Designing a minibinder against a YCII-related domain

The chemical problem at this site is to cover exposed methionines and aromatic rings on the target's helices while also fitting loops where glycine leaves little but backbone to grip. Lysines and polar side chains around these surfaces need suitable partners or access to water. The target is a YCII-related domain-containing protein from the Parcubacteria group, and the binder is a helical miniprotein of 73 residues. All structures and binding effects here are computed predictions, and none has been measured.

Target sequence: MKKYFVLYKASPEQFKKWMSTSKEEQQKGMEAWNAWIEKHKADIVDGGTPLSKVKQVTTKGVTDIHNDIGGYMIVQAESHEAAAKLMQDSPHFSDMEGADAGTIEVMEMPEWPTQ

Starting binder: SLEEIVERFLELFEDFAKKMDPSQRRRAERFLRRFLDYVRDLEDDDYDEDYQYLAAAWMFLYLARQLMKIANE

Predicted structure:
Amino acid sequence: MKKYFVLYKASPEQFKKWMSTSKEEQQKGMEAWNAWIEKHKADIVDGGTPLSKVKQVTTKGVTDIHNDIGGYMIVQAESHEAAAKLMQDSPHFSDMEGADAGTIEVMEMPEWPTQ
Amino acid sequence: SLEEIVERFLELFEDFAKKMDPSQRRRAERFLRRFLDYVRDLEDDDYDEDYQYLAAAWMFLYLARQLMKIANE
């Protein structure tokens, strides 16, 4: 199986909207996340962490920026399409509903020869 | 605001903690401490306010799931 890097994205506006939902709806979302992780436990290589505090480095220096990336995961799958299909029922979409719903980006991590 | 996120997290923590034995509660308290320290670090940084909020919200979601998992053991 190949590994795939997964990025979870959402804007600050989507999180402000999420914070306005009821506590019961937020709890349902958390239950869905735990269920999704358990269902796909064998497919998850790295459950990831939250990501924040971005520094951009260029030849001109280092600045603080933002990029709407809030978390990652690494999964394994038989193909890139299979990895993307794992994400189609992600609770991330239910949490970030609306016109600018959150997105998930799935990138192949090809194996490299090592020494 | 960051204060609003912290208040919501504290409410969630107390709701889950009612279901926990002492061992579960000790583990859960480490996650609460992690969250509060993280928010303090965000406030100390001169970072864009919208992205402070985003960072706290992502951390909230991650840690709240861990609290729920502990409470349901």
């Amino acid at each position: 199986m190949k590994k795939y890097f997964v990025l979870y994205k959402a804007s600050p506006e989507q999180f402000k909207k999420w914070m306005s939902t009821s506590k019961e709806e937020q709890q349902k979302g958390m239950e869905a996340w735990n269920a999704w992780i358990e269902k796909h436990k064998a497919d998850i290589v790295d459950g990831g962490t939250p990501l924040s505090k971005v520094k951009q480095v260029t030849t001109k220096g280092v600045t603080d920026i933002h990029n709407d990336i809030g978390g990652y995961m690494i999964v394994q799958a038989e193909s890139h399409e299979a990895a993307a299909k794992l994400m189609q029922d992600s609770p991330h979409f239910s949490d970030m509903e609306g016109a600018d719903a959150g997105t998930i980006e799935v990138m192949e991590m090809p194996e490299w020869p090592t020494q | 605001s960051l204060e609003e996120i912290v208040e919501r997290f504290l409410e969630l923590f107390e709701d889950f903690a009612k279901k926990m034995d002492p061992s579960q509660r000790r583990r859960a308290e480490r996650f609460l401490r992690r969250f509060l320290d993280y928010v303090r670090d965000l406030e100390d940084d001169d970072y864009d306010e919208d992205y402070q909020y985003l960072a706290a919200a992502w951390m909230f979601l991650y840690l709240a799931r861990q609290l729920m998992k502990i409470a349901n053991e």

In the starting model, binder helix 3 supplies most of the interface, lying against target F15, W18, M30, W33 and P50. Helix 1 meets target M19, K23 and M30, while helix 2 and the following loop reach target S52 and K53. Each variant is made from, and compared with, the best design so far. Mutations always refer to the binder, and target residues are labelled as such.

1. L42A/D45S/D48E/L54M has a neutral predicted effect. Shortening L42 in helix 2 and removing the charge of D45 in the loop gives up packing and a salt bridge with target K53, while E48 finds no lasting partner. In helix 3, M54 keeps target P12 and F15 and adds target S11. Either those lysine contacts matter little or gains offset their loss. The starting design stays.

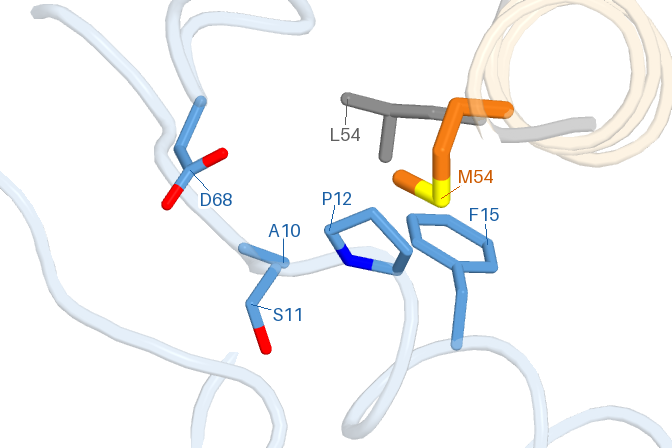
L54M beside target S11, P12 and F15, with the old side chain in gray, the new one in orange and target residues in blue. Each close-up shows one of several predicted models, with close polar atoms joined by dashes; the discussion ignores those that don't recur across predictions.

2. Y62W is predicted to leave binding about the same. Tyrosine at this helix 3 position rests on target P50, and the larger indole extends across target G48, T49 and G71 as well. Flat rings suit proline and exposed backbone, but the extra coverage brings no clear advantage, and the mutation is not kept.

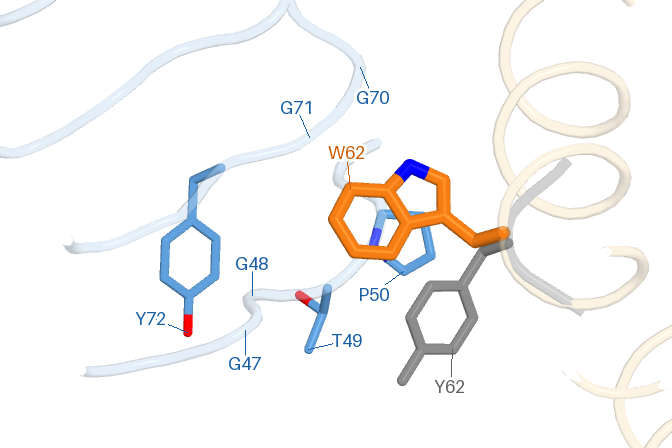
Y62W with target G48, T49, P50 and G71.

3. L61M is about as likely to bind as the start, by the model. Leucine in helix 3 touches target F15 and W18. The longer, flexible methionine keeps both and reaches target D95 and M96. Either hydrophobic side chain seems adequate for this aromatic patch, so leucine remains.

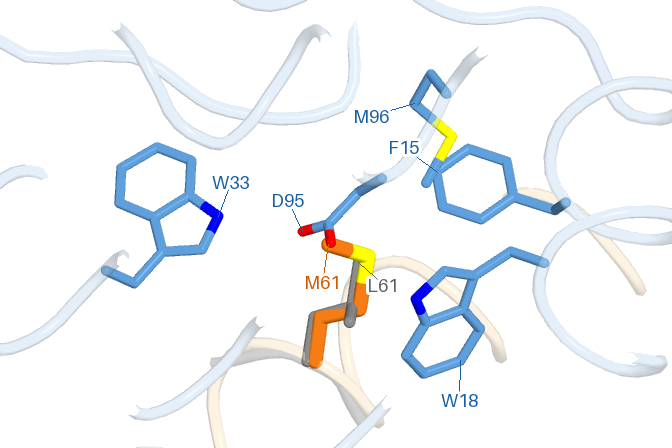
L61M among target F15, W18, D95 and M96.

4. E11I/L54Y/L61I/A64V is predicted to impair binding. Y54 gains hydrogen bonds to the backbone of target A10 and D68, I61 and V64 keep their predecessors' partners, and position 11 in helix 1 still only grazes target K23. Binder Y53, however, loses target F15. Added bulk or beta-branching may disturb the seating of helix 3, though no single mutation can be blamed. All are dropped.

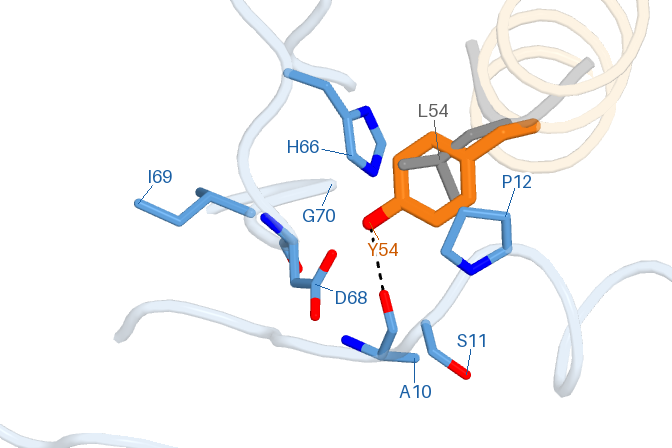
L54Y near target A10, P12, H66 and D68.

5. For A57W, the predicted effect is neutral. Alanine in helix 3 touches target F15, and tryptophan adds target Q14 and W18. Meanwhile binder L54 and W58 lose target F15, and binder Y53 loses target K16. The big ring appears to gain its contacts at its neighbours' expense, and alanine stays.

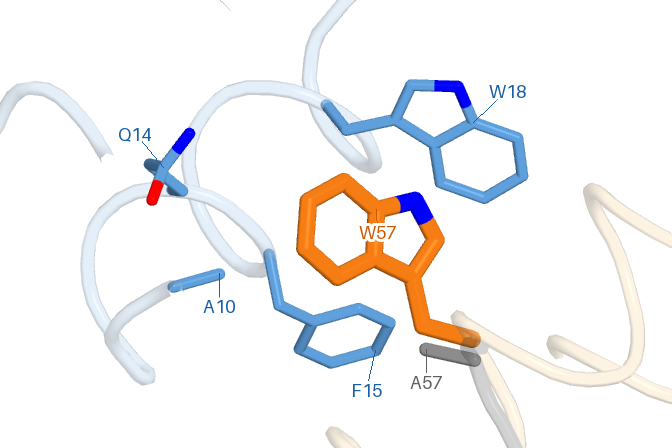
A57W against target Q14, F15 and W18.

6. Y62L makes the design less likely to bind, by the model. Leucine still touches target P50, as tyrosine does, so the contacts alone do not explain the result. A broad aromatic face plausibly fits the proline ring better than a branched aliphatic group. Tyrosine is retained.

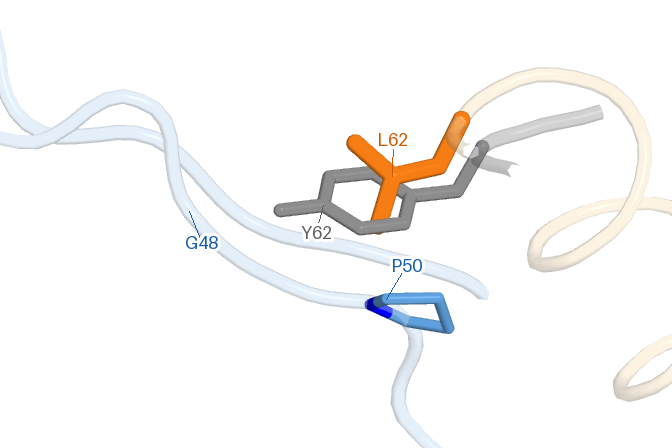
Y62L beside target G48 and P50.

7. L12I is predicted to improve binding. This helix 1 residue keeps target M30 and now also meets target K23. Binder R8 and D15 gain packing against the same lysine, although R8 loses a hydrogen bond to the backbone of target M19. Moving the side chain's branch point may help the helix settle around the lysine's hydrocarbon stem. I12 is carried forward.

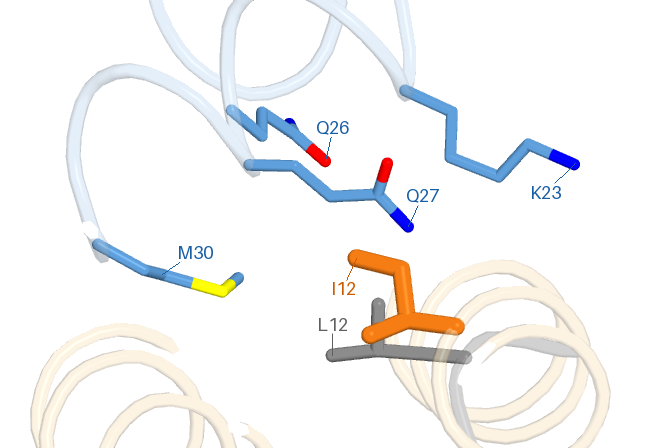
L12I with target K23, Q26, Q27 and M30.

8. Y47L/Y51W/R65E/M68I has a negative predicted effect. In the loop, L47 gives up tyrosine's packing against target K53 and its hydrogen bond to the backbone of target V54. In helix 3, W51 loses target P12, E65 trades target W33 and N34 for target I37, and I68 exchanges target Q27 for target N34. The cost could arise at either end of the interface, and none of these mutations is kept.

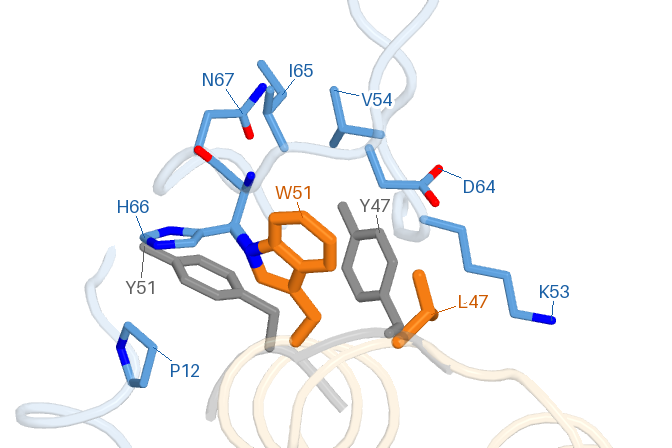
Y51W and Y47L near target K53, V54, D64 and H66.

9. With A55L, the design is more likely to bind, by the model. Alanine in helix 3 scarcely reaches target S52, whereas leucine sits against it. Binder Y38 also gains packing on that serine, suggesting that leucine fills a gap where helices 2 and 3 meet the target loop. L55 joins I12 in the best design so far.

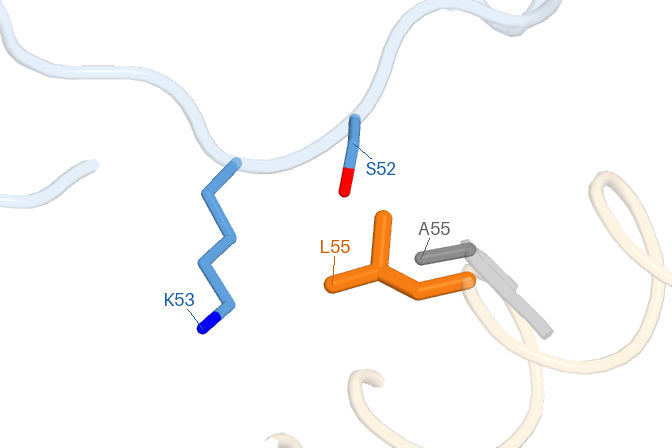
A55L next to target S52 and K53.

10. R65D is predicted to impair binding. Arginine, late in helix 3, lies along target M30 and W33. Aspartate hydrogen bonds to target N34 but reaches neither hydrophobic residue. The likely cost is replacing a long packing surface with a short, charged group that prefers water. Arginine stays.

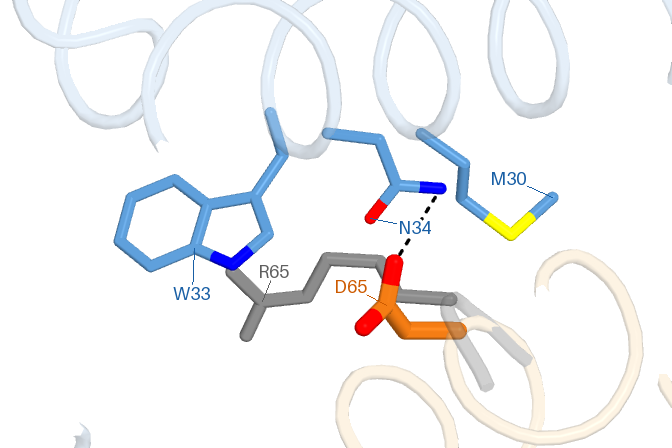
R65D beside target M30, W33 and N34.

11. The predicted effect of E4Y/L42Y/R65I/M68S is strongly negative. Binder I65 and S68 hardly reach the target, giving up the packing of R65 and M68 across target Q27, M30, E31 and W33. Y4 hydrogen bonds to the backbone of target M19, but binder I5 and R8 lose their packing on that residue. Y42 gains contact with target K53. Uncovering the methionines and tryptophan is a plausible cause, although the mutations are not separated here. The variant is discarded.

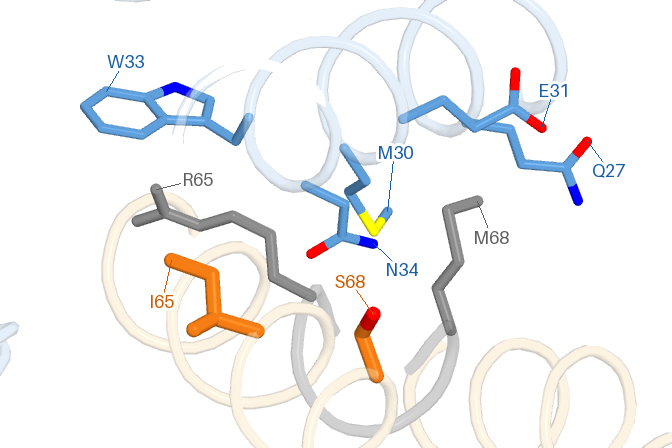
R65I and M68S with target Q27, M30, E31, W33 and N34.

12. L54A/W58N/L61M/Y62W has a positive predicted effect. All four mutations lie in helix 3. A54 still touches target P12 and F15. N58 sheds tryptophan's contacts with target Y8, K9 and A10, keeps target F15 and G70, and hydrogen bonds to that glycine's backbone, a natural partner for an amide. M61 extends to target D95 and M96, and W62 to target G48 and G71. Since L61M and Y62W are each neutral on the starting design, the gain may come from the smaller residues at 54 and 58 or from the combination. All four are carried forward.

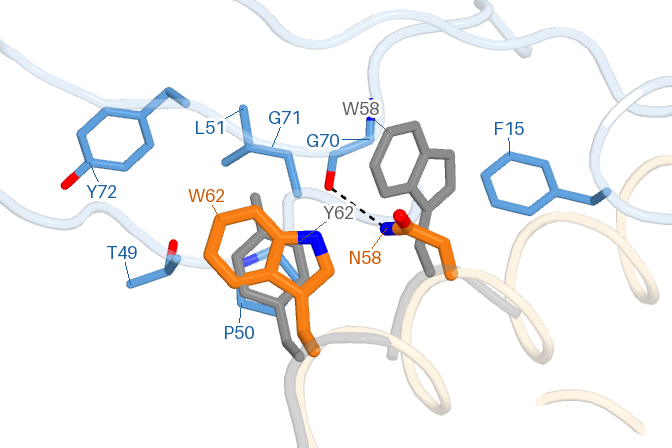
W58N and Y62W among target F15, P50, G70 and G71.

13. Reverting with W62Y makes no clear difference to predicted binding. Tyrosine keeps target T49 and P50 while letting go of target G48 and G71. As in variant 2, covering the proline with a large ring seems to matter more than reaching the glycines. W62 remains.

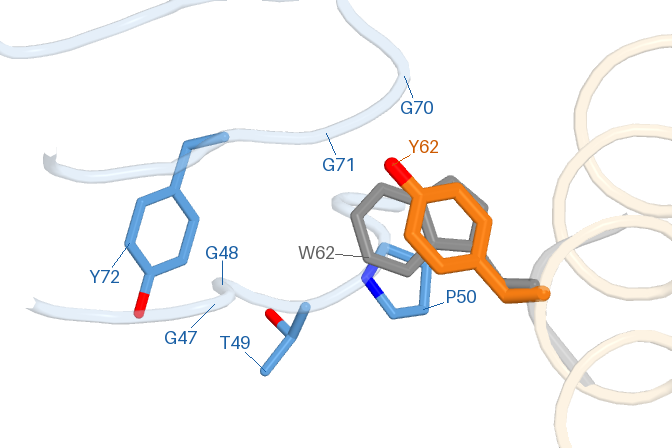
W62Y over target G48, T49, P50 and G71.

14. I12F/K18A/Y38F/K69R is neither more nor less likely to bind, by the model. F12 keeps target K23 and M30 and adds target Q26 and Q27, while position 18 remains off the interface. F38 still rests on target S52 but lacks the hydroxyl to hydrogen bond with it, and R69 gains a hydrogen bond to target N34. These changes may cancel or each be minor. None is adopted.

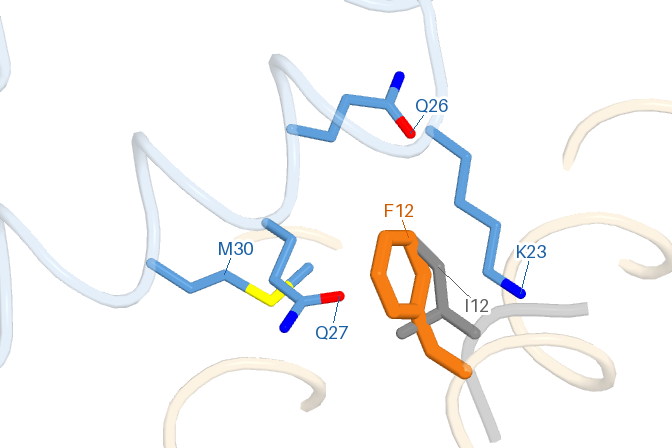
I12F beside target K23, Q26, Q27 and M30.

15. R65Y is neutral in its predicted effect. In the best design so far, arginine contacts target W33. Tyrosine keeps this, adds target M30, N34 and I37, and hydrogen bonds to the asparagine. Binder M61 loses target F15 and binder M68 loses target Q27, which may offset the gains. Arginine stays, though its charge appears dispensable.

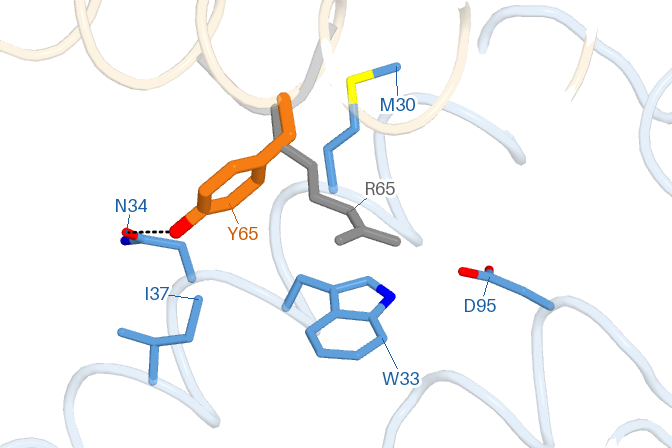
R65Y against target M30, W33, N34 and I37.

16. K69E leaves predicted binding essentially unchanged. Lysine and glutamate alike only brush target N34 from near the end of helix 3. Tolerance of a charge reversal suggests that this side chain mostly faces solvent. Lysine is retained.

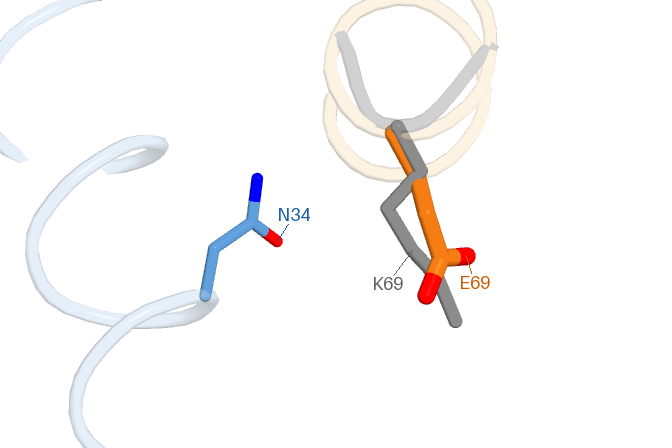
K69E near target N34.

17. With R65F, the model finds binding about as likely as before. Phenylalanine keeps target W33 and adds target M30, N34 and I37, with the same losses at binder M61 and M68 as in variant 15. It lacks tyrosine's hydrogen bond yet fares similarly, so that bond probably contributes little. R65 again stays.

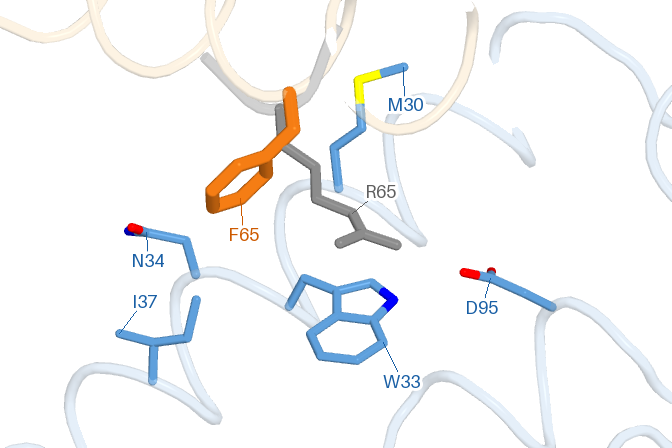
R65F with target M30, W33, N34 and I37.

18. M61Y is predicted neither to improve nor to impair binding. Tyrosine keeps methionine's partners and adds hydrogen bonds to target W33 and D95, while binder A54 loses target F15. The new bonds may only repay the cost of taking polar groups out of water. Methionine is kept.

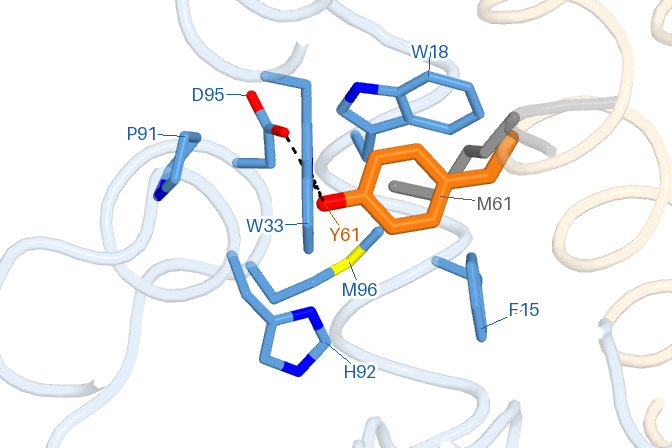
M61Y among target F15, W18, W33, D95 and M96.

19. N58V/M59I/W62H/R65F is less likely to bind, by the model. V58 still touches target F15 and G70, but its side chain cannot hydrogen bond to the glycine. H62 retains only target P50, which position 59 also continues to touch, and F65 packs as in variant 17. Because R65F alone is neutral, the lost hydrogen bond and smaller ring are reasonable suspects, though neither is isolated. The variant is set aside.

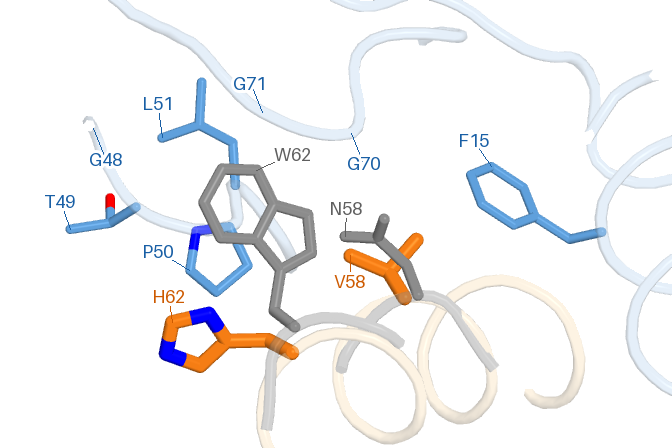
W62H and N58V beside target F15, P50, G70 and G71.

The best design overall is variant 12, which carries L12I/L54A/A55L/W58N/L61M/Y62W relative to the start. By the model it is far more likely to bind than the starting design, and its interface is predicted with confidence.

Final binder: SLEEIVERFLEIFEDFAKKMDPSQRRRAERFLRRFLDYVRDLEDDDYDEDYQYALAANMFMWLARQLMKIANE

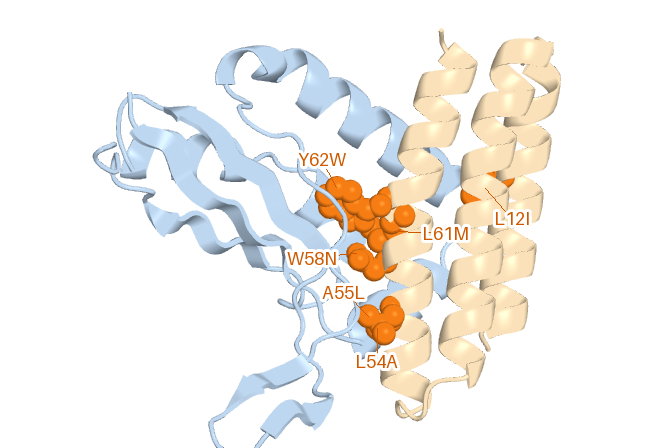
The whole final complex, with the target in pale blue, the binder in pale orange and side chains that differ from the start as orange spheres.

For this target, the predictions favor a largely hydrophobic helix 3 face, supported by helix 1. Against target F15 and W18, position 61 accepts leucine, methionine or tyrosine. Position 62 prefers a large aromatic, tyrosine or tryptophan, over target P50. Alanine at 54 and an asparagine at 58 that bonds to the backbone of target G70 are favored as part of a set with M61 and W62. The clearest individual gains are modest changes in shape: isoleucine at 12 against target K23 and M30, and leucine at 55 against target S52.

Near target M30 and W33, the predictions favor a long or aromatic residue at 65, such as arginine, tyrosine or phenylalanine. Keeping M68 is prudent, although it is only ever replaced alongside other mutations. They disfavor aspartate at 65, leucine at 62 and combinations that shorten both 65 and 68. Extra bulk or hydrogen bonds often bring no predicted gain, so check what a new side chain displaces as well as what it touches.